# Substitutions in a nanobody against a Mycolicibacterium PE-PPE domain-containing protein

Target, a PE-PPE domain-containing protein from Mycolicibacterium (possibly a single domain of it): MVSTVLTLGGLNYGIADRVGKAMSGYASKADRVIVKYPQSASPKSIPAGVEALDLALRSALSNASGPIDVVAHSQGAEVVSEWLEQHARRPDAAPADRLRFILLGNPRRRFGGTGTRGLDGKPLRRTPDDTQYTVLDIARAYDGWCNGDGWPAEKLTMVKKARLLGGRFIDHLDYSDVNINTAQVRSRVGNTTYLVAP

Starting nanobody (VHH): EVQLVESGGGLVQPGGSLTLSCAASGFTVGVFHMAWYRQAPGKKRELVAGIYNNGSIKYMDSVKGRFTISRDNAKNSVYLQMNSLRAEDTAVYYCARGPHSNFSAKNASHWGQGTLVTVSS

Backbone model:
């Protein structure tokens, strides 16, 4: 069992603990460390999250000898994406076998979500998938914040496009029933695996 | 439910070969890091070989060149081909899921029941 799980929630100003409920409470059944950051629409939120994540990771690596999971939902996955961009290639980066990242509803997802834009309507810089770290990028099938392309063999009808748009407000907010054991692999690039769950 | 079932163990003479199989059910084997461990009587369980979800492979030094780990995603199975067997390879062999970032036995999330390999003249 993973002994320590860091969690980053999405945009909610701290009102709901959606990441704590994700994957049948995976993180809540572990030695959980909540990475606190603004979780807001402010342009300062993600940079503050990167700083908070980096500090929490350094502390967890000092206090534990085993591997560490980072479970991040929505904006939390954007924070992880920026952390990976800034820190993965540094000479003092943590060894590859110490960290695993699990991204849920990741708006910066490269597979299946290529058209997703930020709240300001601008394109998002995509999560790196060329790092040394194990990354599981999991999208619910109808989460239009991360899987709006309908990847891969599914032909998008008008009904399915409408369902994806609605899923931005329903499926995106509820990863509690996602089962990491049964999520379906859609693509692999380097150390990143792109998965879809119902 | 997650299950791992090992098979293929048995009695073999030194220098012989065996293939161990690990059939996985309840999860997709290629999503997780998978590994073979072994435990001889009176000794602690030790890593033999691991395969990362991206396909990268790690072996303990004493089995390099003799053992080969492989994965068949279509059959949802992991294999250990053991060649040039020696008496010191005698152990119960276990398939395990997920040491997720390293192959410490204490971090494995699920274990099979084991299959006995006896190397004896």
């Amino acid at each position: 069992m993973v002994s320590t799980v860091l969690t980053l929630g999405g945009l909610n100003y701290g009102i709901a603990d959606r990441v704590g409920k994700a994957m049948s409470g995976y993180a809540s059944k572990a030695d959980r460390v909540i990475v606190k950051y603004p979780q807001s629409a402010s342009p300062k939120s993600i940079p503050a999250g990167v700083e908070a994540l980096d500090l929490a990771l350094r502390s967890a690596l000092s206090n534990a000898s085993g591997p560490i999971d980072v479970v991040a939902h929505s904006q939390g996955a954007e924070v992880v994406s920026e952390w990976l961009e800034q820190h993965a290639r540094r000479p003092d980066a943590a060894p590859a076998d110490r960290l695993r990242f699990i991204l849920l509803g990741n708006p910066r997802r490269r597979f299946g979500g290529t058209g997703t834009r930020g709240l300001d309507g601008k394109p998002l810089r995509r999560t790196p998938d060329d790092t040394q770290y194990t990354v599981l990028d999991i999208a619910r099938a109808y989460d239009g914040w991360c899987n709006g392309d309908g990847w891969p063999a599914e032909k998008l009808t008008m009904v399915k496009k409408a369902r994806l748009l609605g899923g931005r407000f329903i499926d995106h907010l509820d990863y509690s029933d996602v089962n990491i054991n049964t999520a379906q692999v859609r693509s692999r690039v380097g150390n990143t695996t792109y998965l879809v769950a119902p | 439910e997650v299950q791992l079932v090992e098979s293929g163990g048995g009695l073999v003479q030194p220098g012989g070969s065996l293939t161990l199989s690990c059939a996985a059910s309840g999860f997709t084997v290629g999503v997780f890091h998978m590994a073979w461990y072994r435990q001889a009587p009176g000794k602690k369980r030790e890593l033999v070989a691991g395969i990362y979800n991206n396909g990268s492979i790690k072996y303990m030094d004493s089995v390099k060149g003799r053992f080969t780990i492989s994965r068949d995603n279509a059959k949802n199975s992991v294999y250990l081909q053991m060649n040039s067997l020696r008496a010191e390879d005698t152990a119960v062999y276990y398939c395990a899921r997920g040491p997720h970032s390293n192959f410490s036995a204490k971090n494995a999330s699920h274990w099979g029941q084991g299959t006995l390999v006896t190397v004896s003249s």

The site has two sides. On one, the binder's CDR1 loop lies against target Leu136, Ile180, Asn181, Arg188 and Leu195, while CDR2 reaches target Asn191. On the other, CDR3 meets target Pro67, Asp69, Asp97, Arg98 and Arg100. Residues are numbered sequentially along each chain, not by an antibody scheme.

All structures and binding changes here are computed, not measured, and reflect how each variant's predicted interface is rated. Each trial modifies the current lead, the best design so far.

## Trial 1

What happens when binder histidine 33, in CDR1, changes to phenylalanine?

Result: The substitution is computed to be unfavorable, and the starting design stays. His33 only grazes target Thr134, and the variant cannot be placed reliably on the target. Phenylalanine lacks histidine's hydrogen-bonding nitrogens, which may matter beside a threonine, but so faint a contact does not settle the cause.

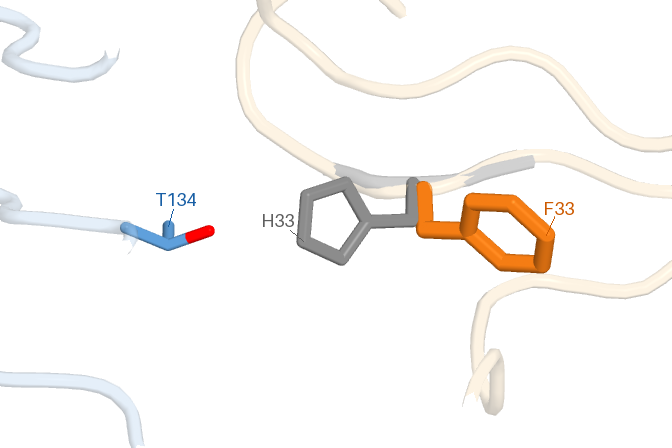
Histidine 33 to phenylalanine near target Thr134, laid onto the earlier design's pose, with the old side chain gray, the new one orange and the target blue. These views use one predicted model apiece and draw its polar contacts as dashes; a bond that most other predictions lack is treated as absent in the text.

## Trial 2

How does the binder fare on changing asparagine 107 to phenylalanine in CDR3?

Result: This change is computed to be favorable, and Phe107 enters the current lead. Asn107 rested against target Pro67, whereas the ring also covers Met1 and Gly66. Broader nonpolar packing on this loop surface probably outweighs the loss of binder His100's hydrogen bond to target Asp69 and binder Asn102's contact with target Asp97.

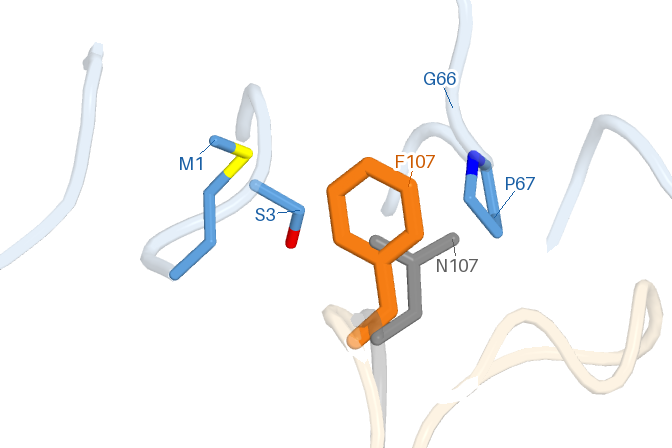
Asparagine 107 to phenylalanine, with target Met1, Ser3, Gly66 and Pro67.

## Trial 3

In the binder's CDR1, what is the effect of glycine 30 to glutamate?

Result: Glutamate is computed to be favorable and is kept. It preserves glycine's backbone hydrogen bond to target Arg188, adds a salt bridge with that arginine and leans on target Val185. Charge pairing and added packing plausibly explain the gain. Elsewhere, binder His33 gains a hydrogen bond to target Thr134 and binder Asn102 returns to target Asp97, while binder Ser101 and Phe107 lose contacts with target Asp97 and Met1, respectively.

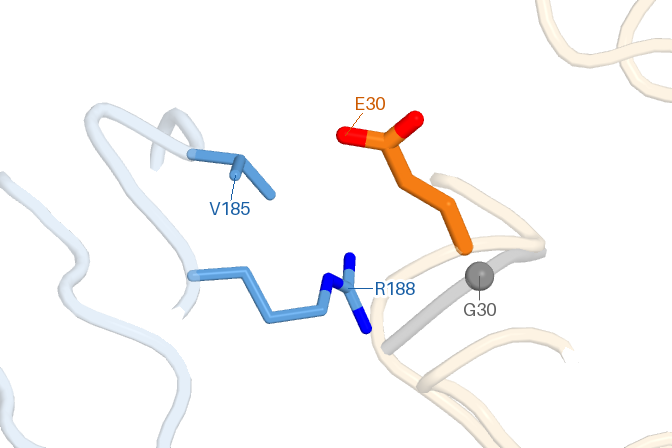
Glycine 30 to glutamate, with target Val185 and Arg188.

## Trial 4

What follows from changing binder asparagine 54 to phenylalanine in CDR2?

Result: The outcome is computed to be strongly unfavorable, so Asn54 stays. Its amide hydrogen-bonds to target Asn191, which a phenyl ring cannot do. The variant has no dependable predicted pose, so the missing bond is only a likely explanation.

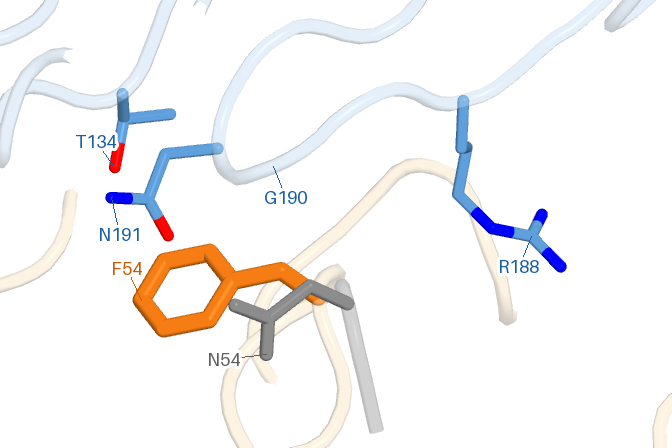
Asparagine 54 to phenylalanine, with target Thr134, Arg188, Gly190 and Asn191.

## Trial 5

How does phenylalanine 107 to lysine affect the binder?

Result: Lysine is computed to be strongly unfavorable and is dropped. Phe107 lies over target Gly66 and Pro67, but the variant's placement is uncertain. A flexible, charged chain presumably suits this uncharged patch less well than a flat ring does.

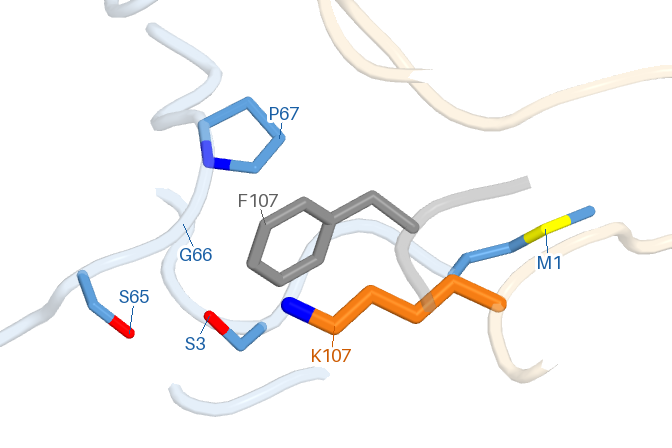
Phenylalanine 107 to lysine, with target Met1, Gly66 and Pro67.

## Trial 6

What does binder histidine 100 to tryptophan do in CDR3?

Result: It is computed to be roughly neutral, and the current lead keeps His100. Histidine sits against target Pro67, whereas tryptophan only brushes target Pro67 and Asp97. Binder Pro99 gains packing against target Arg100, but binder Val31, His33 and Asn102 lose contacts. The larger ring seems to rearrange the interface without a net benefit.

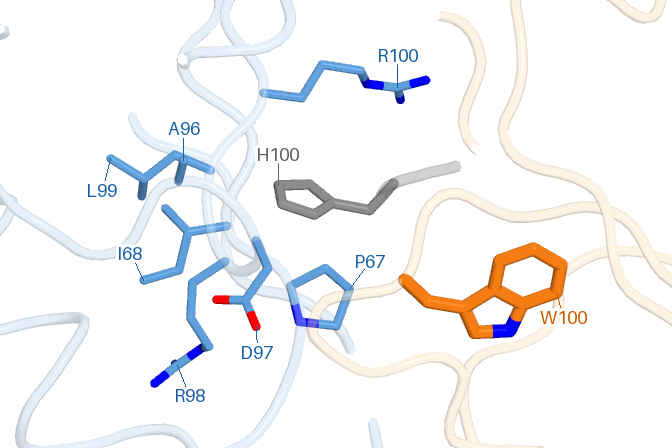
Histidine 100 to tryptophan, with target Pro67, Ile68 and Ala96 through Arg100.

## Trial 7

What if binder phenylalanine 107 changes to serine?

Result: The substitution is computed to be unfavorable, and Phe107 remains. Serine still meets target Pro67 but no longer covers Gly66. Binder Lys106 picks up a contact with target Met1, apparently too little to make up for the ring's surface.

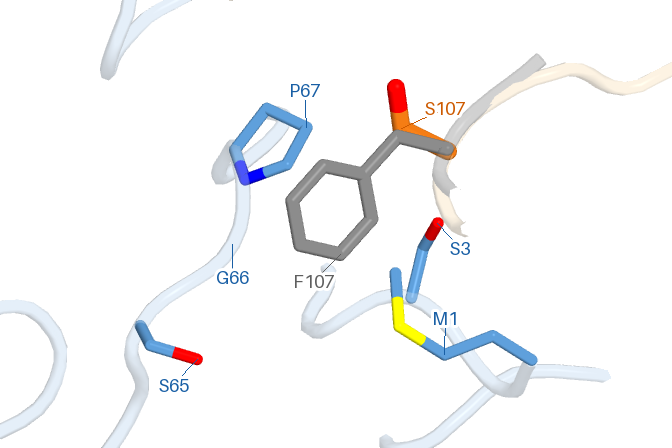
Phenylalanine 107 to serine, with target Met1, Gly66 and Pro67.

## Trial 8

How does binder phenylalanine 107 to asparagine compare with the current lead?

Result: Restoring the starting residue is computed to be strongly unfavorable, and the lead is unchanged. Asparagine keeps target Pro67 and loses Gly66, although binder Ser101 regains a hydrogen bond to the backbone of target Asp97. Reduced packing is again the likely cost, but the contacts do not explain why it exceeds serine's.

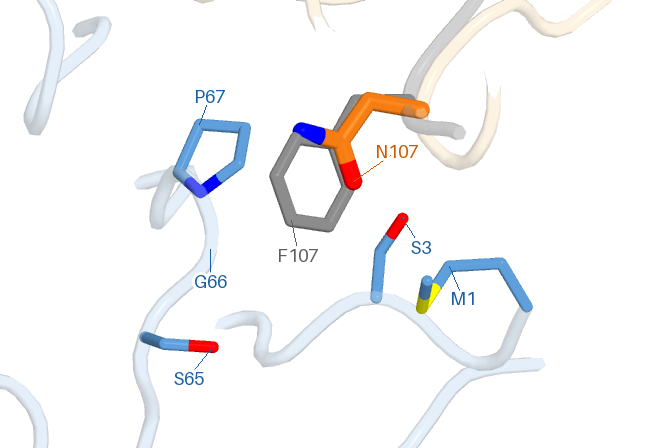
Phenylalanine 107 to asparagine, with target Ser65, Gly66 and Pro67.

## Trial 9

What comes of pairing phenylalanine 27 to asparagine, in the binder's CDR1, with phenylalanine 107 to tyrosine?

Result: Together they are computed to be unfavorable, and neither is kept. Like Phe27, Asn27 packs against target Asn181, and it adds hydrogen bonds to the backbone of target Ile180, Asn181 and Ala183. Tyr107 still covers target Gly66 and Pro67. Binder Val2 reaches target Asn181, while binder Val31 leaves target Leu136. New hydrogen bonds may not repay the cost of stripping water from polar groups, though neither substitution can be blamed alone.

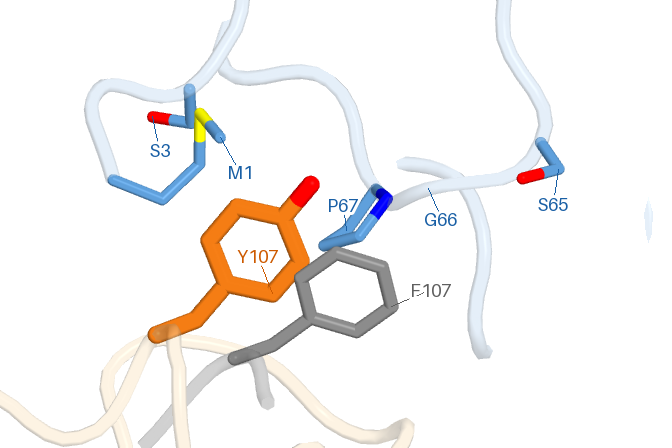
Phenylalanine 107 to tyrosine, with target Met1, Gly66 and Pro67.

## Trial 10

In CDR2, how does the binder respond to asparagine 54 to leucine?

Result: Leucine is computed to be strongly unfavorable and is set aside. It is close to asparagine in size but cannot make the side-chain hydrogen bond to target Asn191. No trustworthy pose emerges, yet the parallel with phenylalanine suggests that lost polarity matters more than bulk.

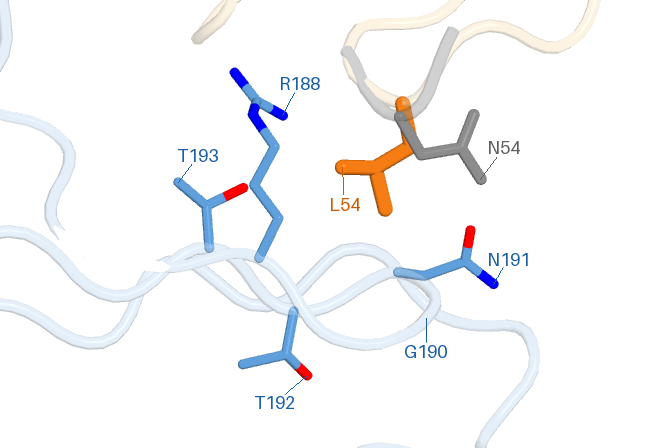
Asparagine 54 to leucine, with target Arg188, Gly190, Asn191 and Thr193.

## Trial 11

What is the effect of binder phenylalanine 32 to leucine in CDR1?

Result: The effect is computed to be strongly unfavorable, so Phe32 is retained. The ring presses against target Ile180, and with leucine the binder's position cannot be assigned with confidence. Both residues are hydrophobic, so the ring's reach or shape probably matters.

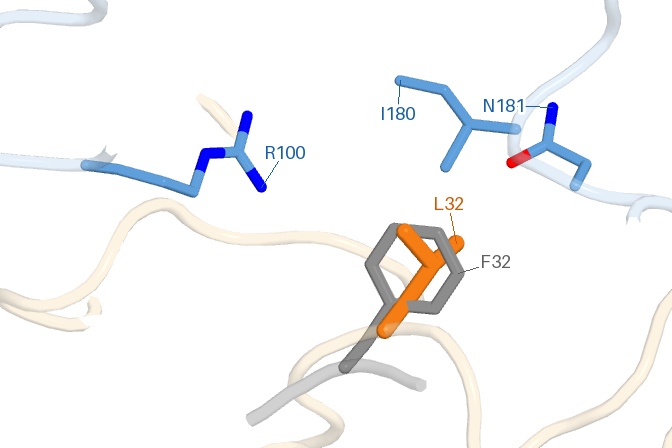
Phenylalanine 32 to leucine, with target Arg100, Ile180 and Asn181.

## Trial 12

What happens when the binder combines glycine 26 to tyrosine, in CDR1, with phenylalanine 107 to valine?

Result: The pair is computed to be strongly unfavorable and is not carried forward. Tyr26, like glycine, only skims target Asn181, while Val107 contacts target Pro67 without Gly66. Lost packing at 107, lost backbone freedom at 26, or both could be responsible.

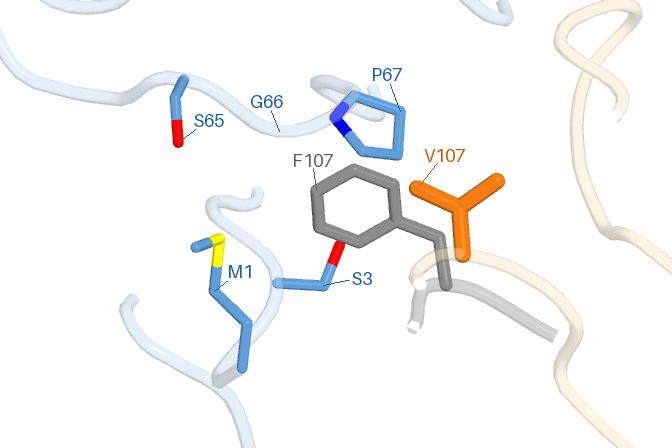
Phenylalanine 107 to valine, with target Met1, Gly66 and Pro67.

## Trial 13

How does the binder fare with both phenylalanine 27 to leucine and phenylalanine 107 to leucine?

Result: This combination is computed to be strongly unfavorable, and both rings stay. Leu27 retains little contact with target Asn181, and Leu107 keeps target Pro67 but trades Gly66 for Met1. Binder Phe32 gains target Asn181, while binder His33 and Asn102 lose their contacts with target Thr134 and Asp97. Leucine may fit worse at either position, but the effects cannot be separated.

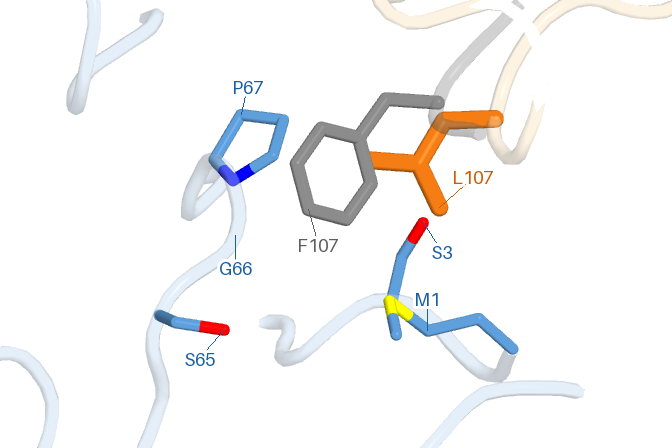
Phenylalanine 107 to leucine, with target Met1, Gly66 and Pro67.

## Trial 14

What do binder threonine 28 to asparagine, in CDR1, and alanine 105 to proline, in CDR3, do together?

Result: The double substitution is computed to be favorable, and both join the current lead. Thr28 was in only light contact with target Asn181 and Ala183, whereas Asn28 hydrogen-bonds to the Ala183 backbone. Neither residue at 105 touches the target consistently, though binder His100 now packs against target Ile68. The new bond could help, as could stiffening of CDR3 by proline, but neither is tested alone.

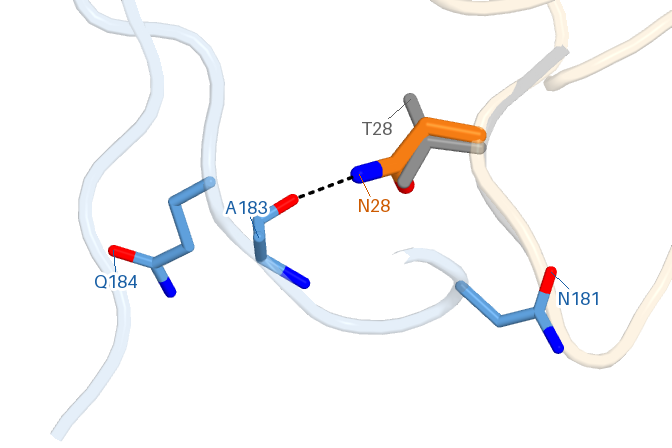
Threonine 28 to asparagine, with target Asn181, Ala183 and Gln184.

## Trial 15

What if binder asparagine 54 changes to glutamate?

Result: Glutamate here is computed to be strongly unfavorable, leaving Asn54 in place. Glu54 touches target Asn191 without the hydrogen bond. Binder His100 also loses its packing against target Ile68 and a hydrogen bond to Asp69 that the lead had regained. Polarity alone seems insufficient, perhaps because glutamate is longer and its carboxylate cannot donate a hydrogen bond.

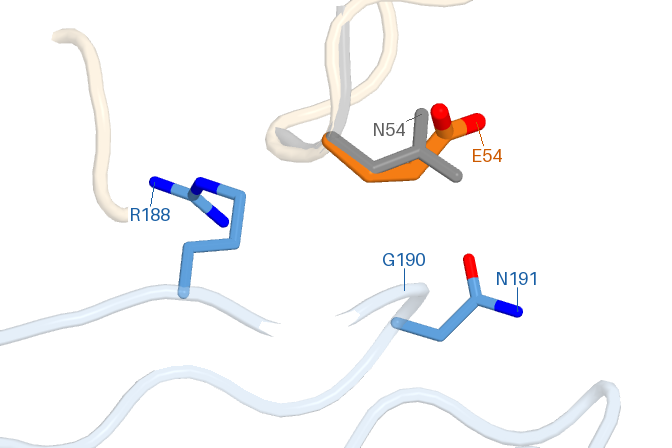
Asparagine 54 to glutamate, with target Arg188, Gly190 and Asn191.

## Trial 16

Within the binder's CDR3, what follows from arginine 97 to glutamine plus phenylalanine 107 to asparagine?

Result: These substitutions are computed to be strongly unfavorable and are discarded. Gln97 preserves arginine's hydrogen bond to target Asn181, while Asn107 keeps target Pro67 but not Gly66. Binder Phe32 and Lys106 gain contacts, and binder Asn102 leaves target Asp97. Asn107 alone was costly in trial 8 and may account for the drop, so glutamine's effect is unresolved.

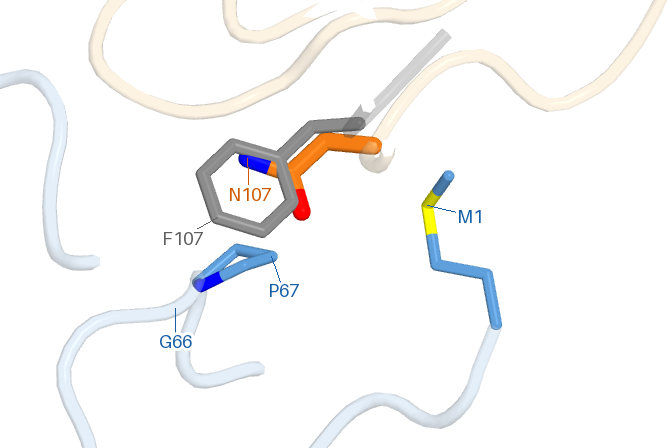
Phenylalanine 107 to asparagine, with target Met1, Gly66 and Pro67.

## Trial 17

How does binder glycine 26 to phenylalanine compare with the current lead?

Result: It is computed to be strongly unfavorable, and Gly26 stays. Glycine grazes target Asn181, and the ring does no more than graze Asn181 and Thr182. Binder His33 loses its hydrogen bond to target Thr134. Glycine may permit a CDR1 shape that bulky residues disturb, although the local contacts cannot show this.

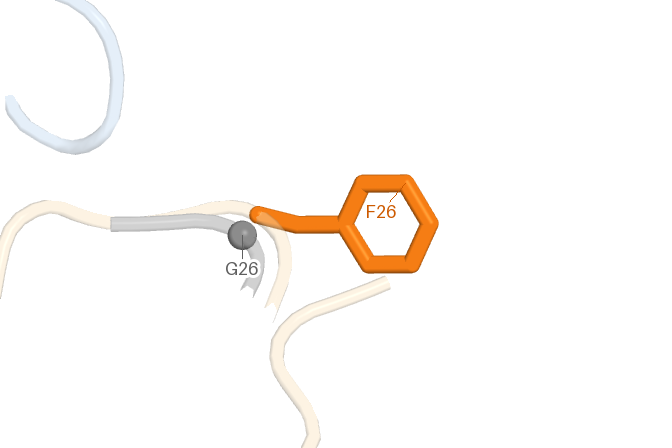
Glycine 26 to phenylalanine, with no target residue near enough to draw.

## Trial 18

What does binder lysine 106 to glycine do in CDR3?

Result: The change is computed to be strongly favorable, and the variant becomes the current lead. Both residues merely brush target Met1, so direct contacts do not explain the gain. Glycine might let the loop settle more easily between binder Pro105 and Phe107.

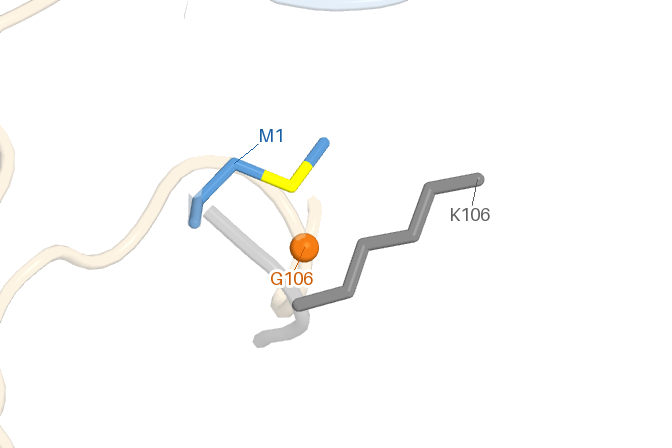
Lysine 106 to glycine, with target Met1.

## What this target wants from a binder

Best design overall: EVQLVESGGGLVQPGGSLTLSCAASGFNVEVFHMAWYRQAPGKKRELVAGIYNNGSIKYMDSVKGRFTISRDNAKNSVYLQMNSLRAEDTAVYYCARGPHSNFSPGFASHWGQGTLVTVSS

It differs from the start by Asn28, Glu30, Pro105, Gly106 and Phe107. The set is computed to be strongly favorable, and the interface is predicted with confidence.

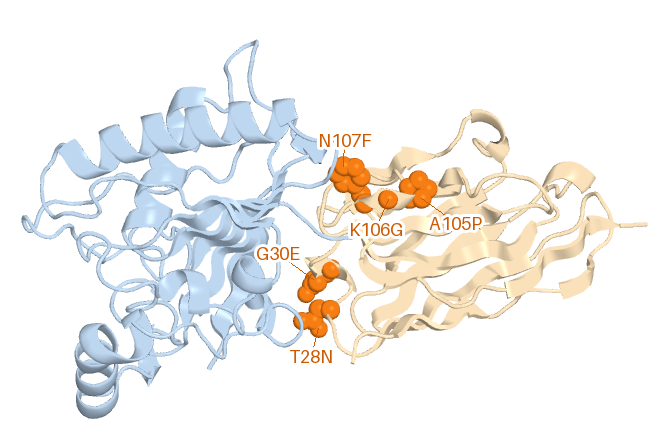
The whole final complex, with the target pale blue, the binder pale orange and side chains that differ from the start as orange spheres.

In CDR3, the predictions favor phenylalanine at 107, which in the final design covers target Gly66, Pro67 and Arg98. They also favor glycine at 106, at least beside Pro105. Binder His100 hydrogen-bonds to target Asp69 and the Ile68 backbone, and tryptophan there offered no predicted advantage.

In CDR1 and CDR2, they favor glutamate at 30 beside target Val185 and Arg188, although its salt bridge is not seen in the final model. They also favor phenylalanine at 32 against target Ile180, histidine at 33 by target Thr134 and asparagine at 54 for target Asn191. Binder Val31 covers target Leu136 and Leu195 but is never varied, and the evidence on binder Phe27, Asn28, Arg97 and Pro105 comes only from paired substitutions.

The predictions argue against small polar residues or lysine at 107, hydrophobic residues or glutamate at 54, leucine at 32, phenylalanine at 33 and a bulky ring at 26.